# Tuning an antibody against a Globicatella peptidase domain

Target sequence: MDQPMANQANFCVVAADNSLSPQINQGDEVFLVDATEWAVGDIVAVRDLDNNIMRLKKLAAKDLSDNQLFEGKAIGVYKPL

Starting antibody Fv: VH: EVQLVQSGAEVKKPGSSVKVSCKASGGSSDPAVVNWVRQAPGQGLEWMGGIFPKFGLANYAQKFQGRVTITADESTSTAYMELSSLRSEDTAVYFCARLVVTAEEYNEIWGQGTMVTVSS VL: QSVLTQPPSASGTPGLRVTISCSGSSSNIGSRHVNWYQHLPGTAPKLLIHSNIRRPSGVPDRFSGSKSGTSASLAISGLQSEDEADYYCAANDSSLNEYVFGGGTKLTVL

The predicted pose of the binder on its target:
Amino acid sequence: MDQPMANQANFCVVAADNSLSPQINQGDEVFLVDATEWAVGDIVAVRDLDNNIMRLKKLAAKDLSDNQLFEGKAIGVYKPL
Amino acid sequence: EVQLVQSGAEVKKPGSSVKVSCKASGGSSDPAVVNWVRQAPGQGLEWMGGIFPKFGLANYAQKFQGRVTITADESTSTAYMELSSLRSEDTAVYFCARLVVTAEEYNEIWGQGTMVTVSS
Amino acid sequence: QSVLTQPPSASGTPGLRVTISCSGSSSNIGSRHVNWYQHLPGTAPKLLIHSNIRRPSGVPDRFSGSKSGTSASLAISGLQSEDEADYYCAANDSSLNEYVFGGGTKLTVL
Repeated sequence: MDQPMANQANFCVVAADNSLSPQINQGDEVFLVDATEWAVGDIVAVRDLDNNIMRLKKLAAKDLSDNQLFEGKAIGVYKPL
Repeated sequence: EVQLVQSGAEVKKPGSSVKVSCKASGGSSDPAVVNWVRQAPGQGLEWMGGIFPKFGLANYAQKFQGRVTITADESTSTAYMELSSLRSEDTAVYFCARLVVTAEEYNEIWGQGTMVTVSS
Repeated sequence: QSVLTQPPSASGTPGLRVTISCSGSSSNIGSRHVNWYQHLPGTAPKLLIHSNIRRPSGVPDRFSGSKSGTSASLAISGLQSEDEADYYCAANDSSLNEYVFGGGTKLTVL
């Protein structure tokens, strides 16, 4: 767990799957800031406005669609033992 | 449905401390953040600090740093805000607010508020 | 002195549209999400808008939010008498590492 960055977080989510393994595994708790800017390689929370489902994804390029909302940028991960 | 119930109104003397509780009923196991916000008479809303109860990680507004302590007890689903060295300007209604963000929801609920009166 | 600046009051006519502005800076509104709260004195505040534009379940669609640059706006269309309340914008501020509220706007429905 990255304690210094966690002090800046404003919300936390549980990773729902292993799509970001090994950085983030299912069940890991991800601390986020609601910052509206990101860079390639950032892990971000994106909500699909059509079905209201949020997913964590690692950005390879700046490619959010018009029906997606950027909710936050991951700044820390707590891994349960 | 989740509700937040806060402790009752308090009358305090200057220089003393107050500890307000905020109990969540029917909450989930998802990680939450609990924020404390106050409103003095005739004033707007003012953020005091917040905590991630599961992790014990708290952050405070600079204005209250050194006088405010925010804690949580996960076994009772209760967060606490303690304000020390009370002054008359600390007379206010104190609110807790609980946010849970999941894949399916962005859910923020507020407690009913706790009136704290500081009088000499 | 509020970090986020709102007009202290606003008024509107039933059935019409009113907007409430919120001015901030690059360390808050310009780089972070904006939330809006409705507050009836004697009750708890109610989240109206989160993440700049999203309405929580149960909030009528006549409430909408927007932002441009370092300013945000709450719009209320089809104004109703029960909309008379105090309204606050709020955002995280990266320079302060704090959550900050605007000074609030008292909306009167005439």

The target comes from a Globicatella protein containing a peptidase S24/S26A/S26B/S26C domain. At the starting site, the antibody's heavy CDR-H2 covers target F11, C12 and F31, beside acidic E29, while CDR-H3 reaches R47, N52 and M54. The light chain meets target D34 to T36 and the area around F70.

All structures and binding changes here are computed, with none measured in the lab. Numbering runs sequentially along each chain. Antibody residues are marked heavy or light, and unmarked residues are the target's. Each design is built on, and compared with, the baseline: the best sequence so far.

## 1. What follows from heavy P to E at position 31, F to S at 55 and V to N at 101?

The modelled interaction gets weaker, so the baseline stays. Heavy S55 hardly reaches E29, F31 and Y78, where the ring lay. Heavy E31 gives up C12 and heavy N101 gives up V13, and the heavy K54 salt bridge with E29 disappears. New hydrogen bonds to the V14 backbone and R47 apparently cannot repay the lost packing.

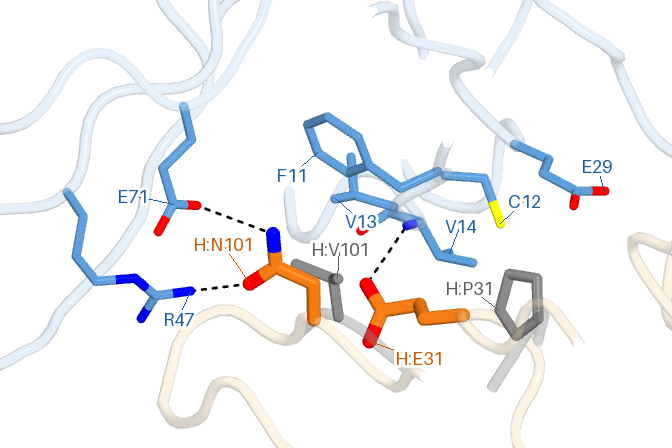
Heavy V to N at 101 and P to E at 31 near F11, V13, V14 and R47, with old side chains gray, new ones orange and target residues blue. The close-ups each come from a single predicted structure, whose polar contacts are dashed; the text follows the consensus of the predictions, so the two can differ.

## 2. How about heavy F to Y at position 52 and L to I at 57, with light S to D at 51?

This design underperforms in silico and is dropped. Heavy Y52 keeps most of its packing and adds hydrogen bonds to the backbone of A9 to F11. However, heavy I57 leaves F31 for A6 and N7, and light D51 puts negative charge near E71. Either could outweigh the new bonds.

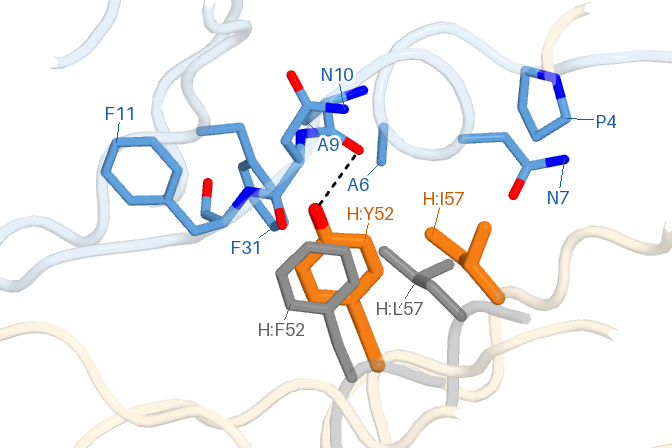
Heavy F to Y at 52 and L to I at 57 beside A6, N7, F11 and F31.

## 3. What happens with heavy P to Y at position 31 and F to G at 52, plus light S to M at 31?

Computed binding falls sharply, and the baseline stands. Glycine empties the space heavy F52 filled against A9 to C12 and F31, and heavy F55 loses its packing too. That vacancy is the likeliest cause, despite a hydrogen bond from heavy Y31 to E29. Light M31 preserves the backbone bonds to T36.

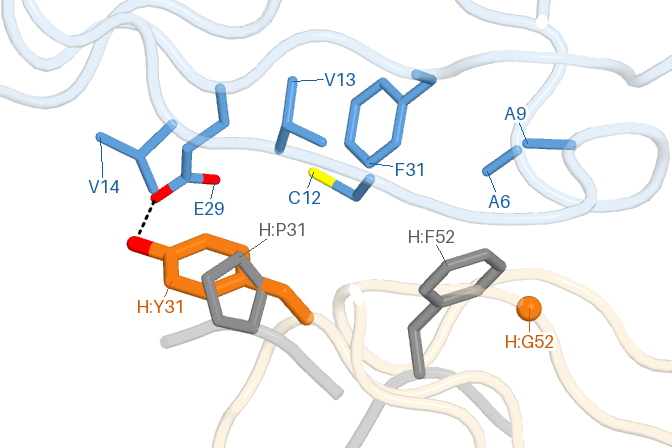
Heavy P to Y at 31 and F to G at 52 near C12, V14, E29 and F31.

## 4. What comes of heavy F to Y at position 55 and light R to Y at 32?

The pair is predicted to destabilize the complex and is not kept. Heavy Y55 gains a hydrogen bond to E29. Light Y32 still lies against D34 and A35, but loses arginine's salt bridge with D34 and hydrogen bond to N10. A neutral ring seems a poor substitute beside this acidic residue.

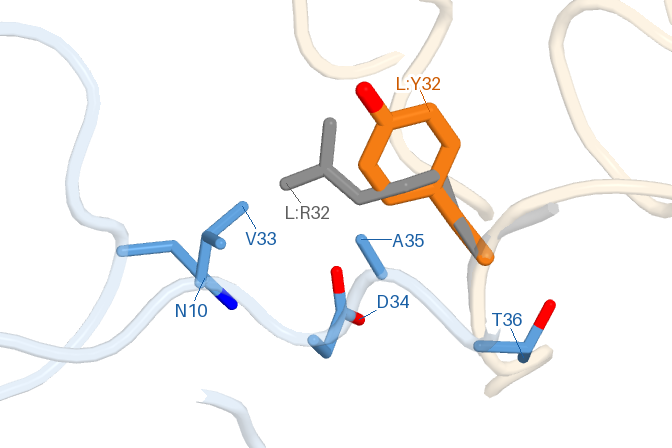
Light R to Y at 32 beside N10, D34 and A35.

## 5. What do heavy L to F at position 57 and Y to R at 106 bring?

Computed binding goes up, and both substitutions enter the baseline. Leucine at heavy 57 touched only F31, whereas the broader ring also covers Q3 and A6 in the target's N-terminal helix. Heavy 106 has no lasting contact before or after. Extra packing is a plausible reason, though neither substitution is tested alone.

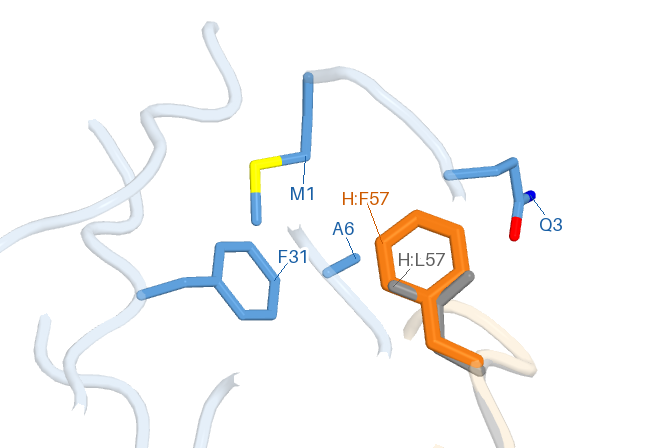
Heavy L to F at 57 with Q3, A6 and F31.

## 6. How do heavy V to L at position 33, F to H at 55 and E to S at 105 fare?

They are predicted to be advantageous, and all three carry forward. Heavy H55 still rests on F31 and Y78 and now hydrogen-bonds to E29, so a polar ring may suit this boundary between aromatic and acidic surface. Tyrosine made such a bond in design 4, so it guarantees nothing. Heavy 33 and 105 only graze the target before and after.

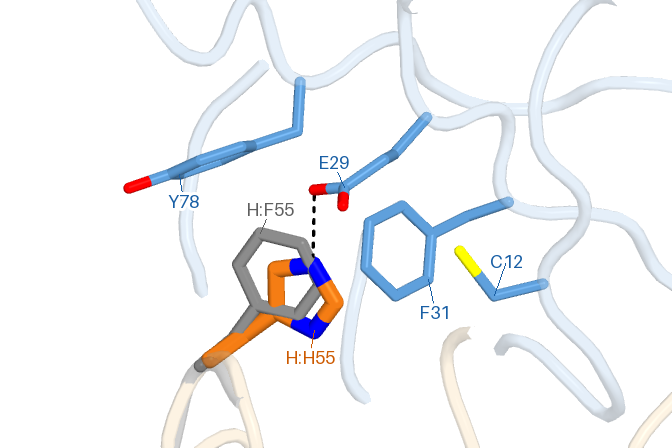
Heavy F to H at 55 among E29, F31 and Y78.

## 7. What about heavy F to L at position 57, E to D at 104 and R to D at 106?

The combination is predicted to be damaging and is discarded. Heavy L57 loses A6, while heavy D104 retains the backbone bond to N52. Heavy D106, replacing an arginine without steady contacts, forms a salt bridge with R47 but also approaches E71. Repulsion there may contribute.

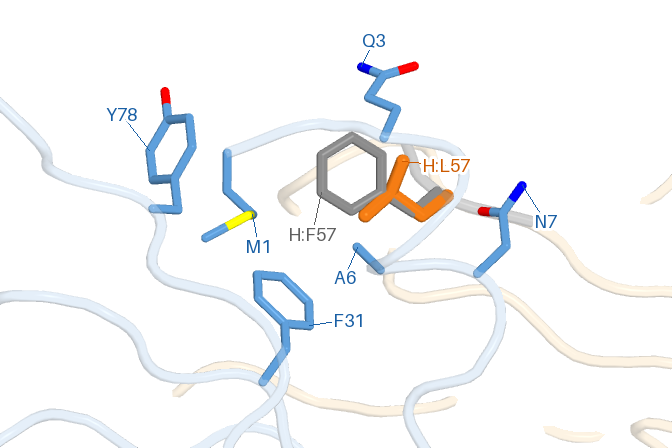
Heavy F to L at 57 near Q3, A6 and F31.

## 8. Where do heavy F to L at position 57 and A to T at 58, with light Y to R at 99, lead?

Computed binding is about level, and the baseline is unchanged. Heavy L57 retreats to F31 alone, heavy T58 loses alanine's backbone bond to N7, and light 99 stays off the target. A new salt bridge between heavy R106 and E71 may compensate, or the ring at heavy 57 may matter only modestly.

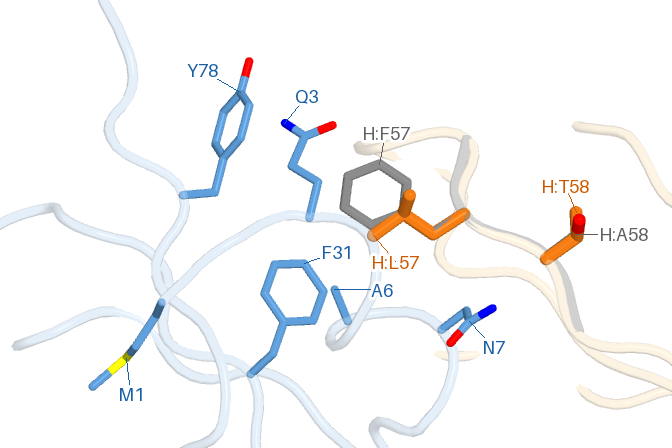
Heavy F to L at 57 and A to T at 58 beside Q3, A6, N7 and F31.

## 9. What results from heavy F to N at position 52 and S to A at 105?

The design underperforms in silico, leaving the baseline in place. Small, polar heavy N52 scarcely meets the patch that phenylalanine covered at A9, F11, C12 and F31, which is probably the main cost. Heavy A105 loses only glancing contacts, although heavy T102 and E104 also lose their backbone bonds to R47 and N52.

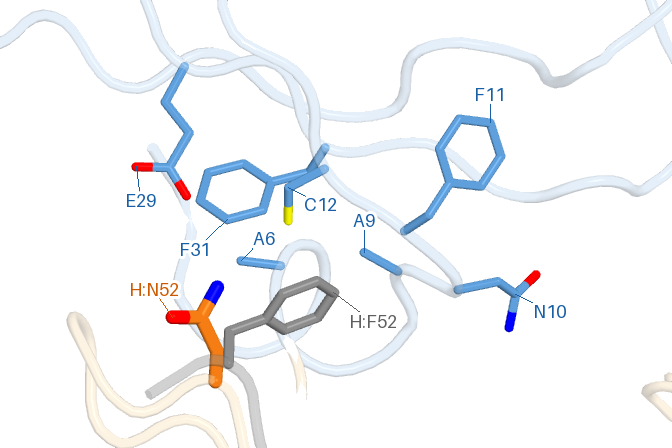
Heavy F to N at 52 facing A9, F11, C12 and F31.

## 10. What do heavy A to E at position 103, light N to S at 52 and light Y to R at 99 do?

The modelled interaction gets stronger, making this the new baseline. Heavy E103 keeps alanine's backbone bonds to R47 and M54, and adds contact with I53 and a salt bridge with R55. Neither light residue touches the target steadily. Elsewhere, heavy R106 pairs with E71 and heavy N59 bonds to the N7 backbone, so the gain has several possible sources.

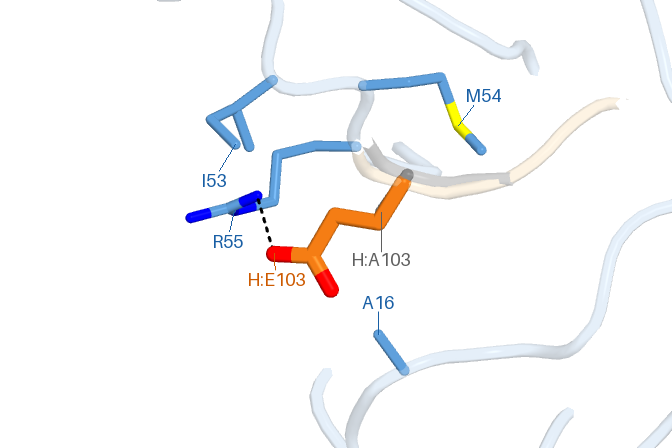
Heavy A to E at 103 beside I53, M54 and R55.

## 11. What is the effect of heavy A to T at position 58 and E to A at 103?

Both are predicted to be tolerated, with no gain, so the baseline stays. Heavy 58 remains marginal near N7. Heavy A103 gives up I53 and the R55 salt bridge but holds its backbone bonds. This suggests the salt bridge alone does not explain design 10.

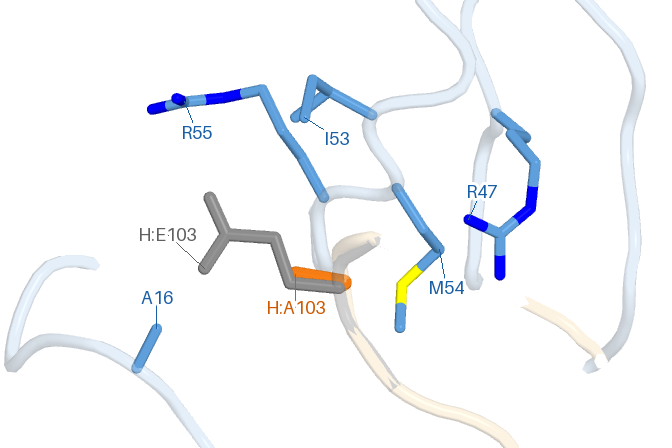
Heavy E to A at 103 near R47, I53, M54 and R55.

## 12. How do heavy F to V at position 52 and T to I at 102, with light R to N at 32, perform?

They are predicted to destabilize the complex severely, and none is kept. Heavy V52 retains only F31 from the ring's patch. Heavy I102 loses the backbone bond to R47. Short, neutral light N32 abandons N10 and D34 for a backbone bond to T36. With three regions disturbed, the blame cannot be divided.

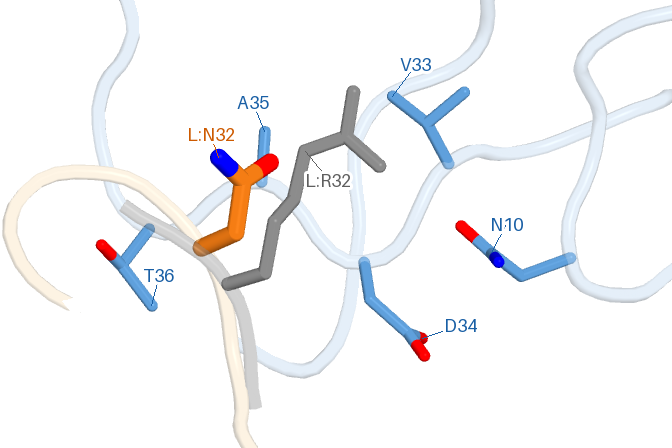
Light R to N at 32 near N10, D34 and T36.

## 13. What follows from heavy V to L at position 101 and R to G at 106, plus light H to F at 33?

The modelled interaction gets much weaker, so the baseline holds. Heavy L101 keeps F11 and gains a backbone bond to R47 but loses V13, while heavy G106 forfeits the E71 salt bridge. Light F33 packs but cannot supply histidine's hydrogen bond to the F70 backbone. Heavy T102 and E103 lose their backbone bonds, suggesting that CDR-H3 is displaced.

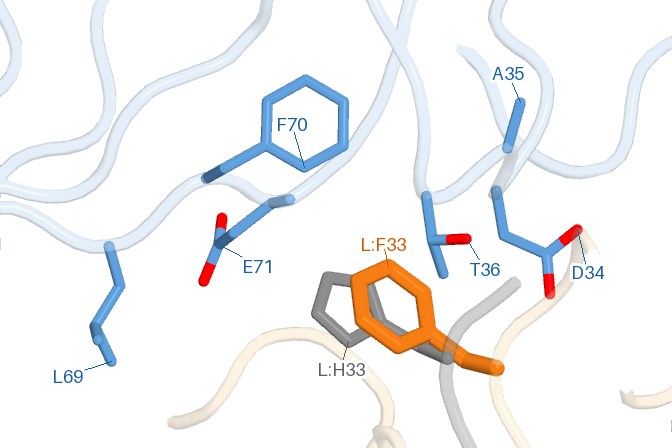
Light H to F at 33 among D34, T36, F70 and E71.

## 14. What happens with heavy E to S at position 103 and light R to K at 32?

Computed binding holds roughly steady, and the baseline is retained. Heavy S103 keeps the backbone bonds without reaching I53 or R55. Light K32 loses contact with V33 and A35 but preserves the N10 hydrogen bond and D34 salt bridge. Compared with tyrosine and asparagine, this points to a long, positive side chain as the requirement.

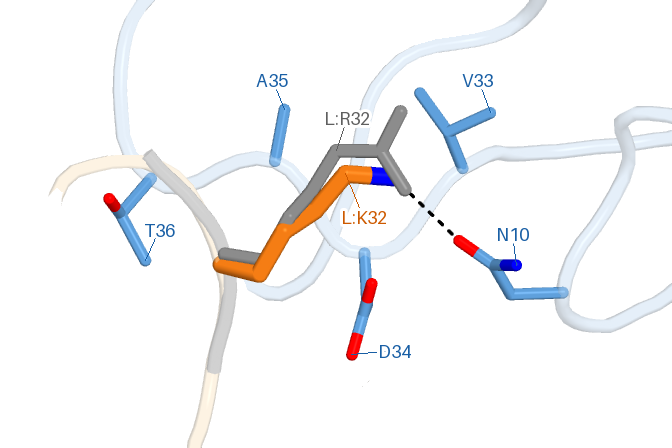
Light R to K at 32 with N10 and D34.

## 15. What comes of heavy F to L at position 57, E to R at 103 and S to E at 105?

The design performs about like the baseline in silico and does not replace it. Heavy L57 again touches only F31, and heavy 105 still just brushes R47 and N52. Heavy R103 puts positive charge beside R55 yet keeps its backbone bonds and I53 contact. Charge at this position appears to count for little.

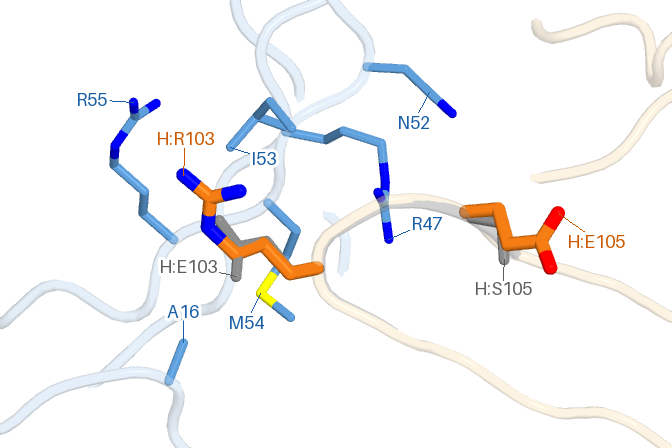
Heavy E to R at 103 and S to E at 105 near R47, N52, I53 and R55.

## 16. What about heavy A to T at position 58 and E to I at 103?

The pair is predicted to be neutral, so the baseline remains. Heavy T58 again skims N7. Heavy I103 exchanges I53 and R55 for nonpolar contact with A16, leaving its backbone bonds intact. Differing from design 11 only here, it suggests that extra hydrophobic bulk adds little.

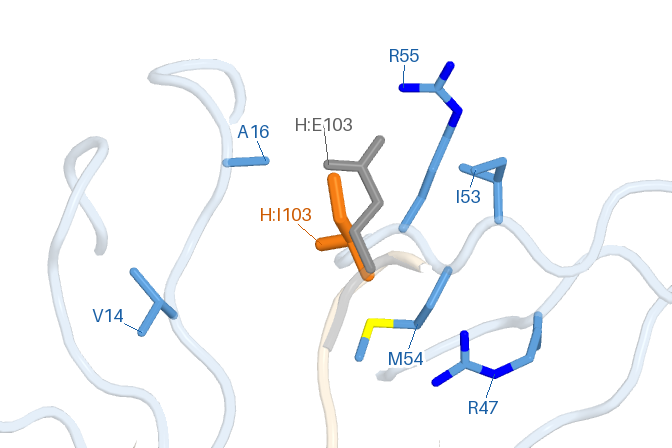
Heavy E to I at 103 beside A16, R47 and M54.

## 17. How do heavy H to L at position 55 and E to F at 103, with light H to S at 33, fare?

Computed binding goes down, and the design is set aside. Heavy L55 covers F31 and Y78 but cannot hydrogen-bond to E29. Light S33 keeps only contact with D34, losing T36, F70 and E71. Heavy F103 behaves much like isoleucine, so the lost histidines are the likelier causes.

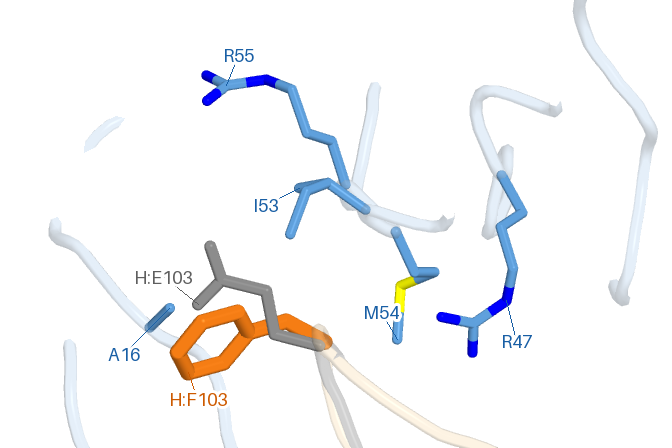
Heavy E to F at 103 near A16, R47 and M54.

## 18. What results from heavy K to H at position 54 and E to I at 104, plus light N to L at 97?

These are predicted to be tolerated, without displacing the baseline. Heavy H54 loses the E29 salt bridge, and light L97 loses a hydrogen bond to the N7 backbone while staying against Q8. Both bonds seem dispensable here. Heavy I104 still bonds to N52 through its backbone, which needs no acidic side chain.

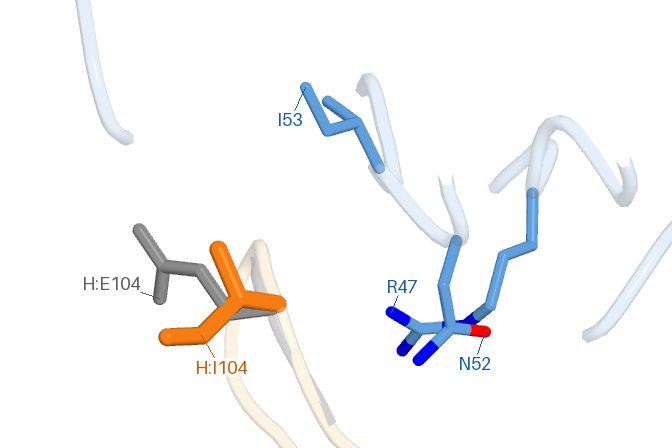
Heavy E to I at 104 beside R47, N52 and I53.

## What does this target want from a binder?

Design 10 is the best overall, with a confidently modelled interface and predicted binding far above the start. It combines the substitutions of designs 5, 6 and 10.

Final sequence: VH: EVQLVQSGAEVKKPGSSVKVSCKASGGSSDPALVNWVRQAPGQGLEWMGGIFPKHGFANYAQKFQGRVTITADESTSTAYMELSSLRSEDTAVYFCARLVVTEESRNEIWGQGTMVTVSS VL: QSVLTQPPSASGTPGLRVTISCSGSSSNIGSRHVNWYQHLPGTAPKLLIHSSIRRPSGVPDRFSGSKSGTSASLAISGLQSEDEADYYCAANDSSLNERVFGGGTKLTVL

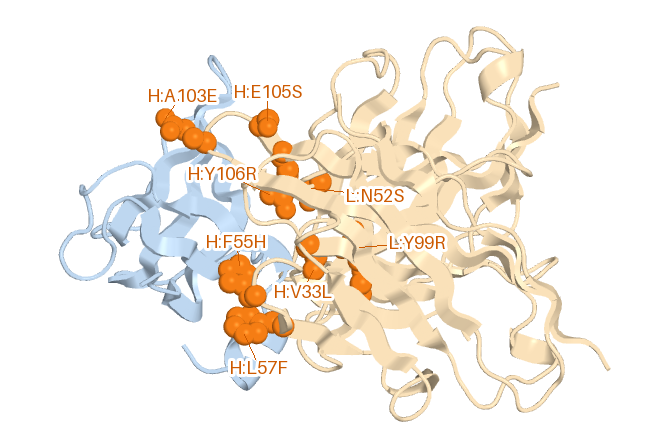
The final complex, with the target pale blue, the antibody pale orange and side chains that differ from the start as orange spheres.

Since substitutions always come in groups, the preferences at single positions are inferences. The predictions favor phenylalanine at heavy 52 over F11, C12 and F31, flanked by compact, nonpolar heavy P31 and V101. They favor histidine at heavy 55, between aromatic residues and E29. Heavy 57 takes phenylalanine, though leucine can serve.

In CDR-H3, the backbone of heavy 102 to 104 should stay against R47, N52 and M54, while the side chains at heavy 103 and 104 can vary. Arginine at heavy 106 complements E71. On the light chain, the predictions favor arginine or lysine at 32 for D34 and N10, and histidine at 33, which both packs and bonds to the F70 backbone.

They disfavor shrinking heavy 52, removing the charge at light 32, replacing light H33, placing acidic residues near E71 and disturbing the CDR-H3 backbone.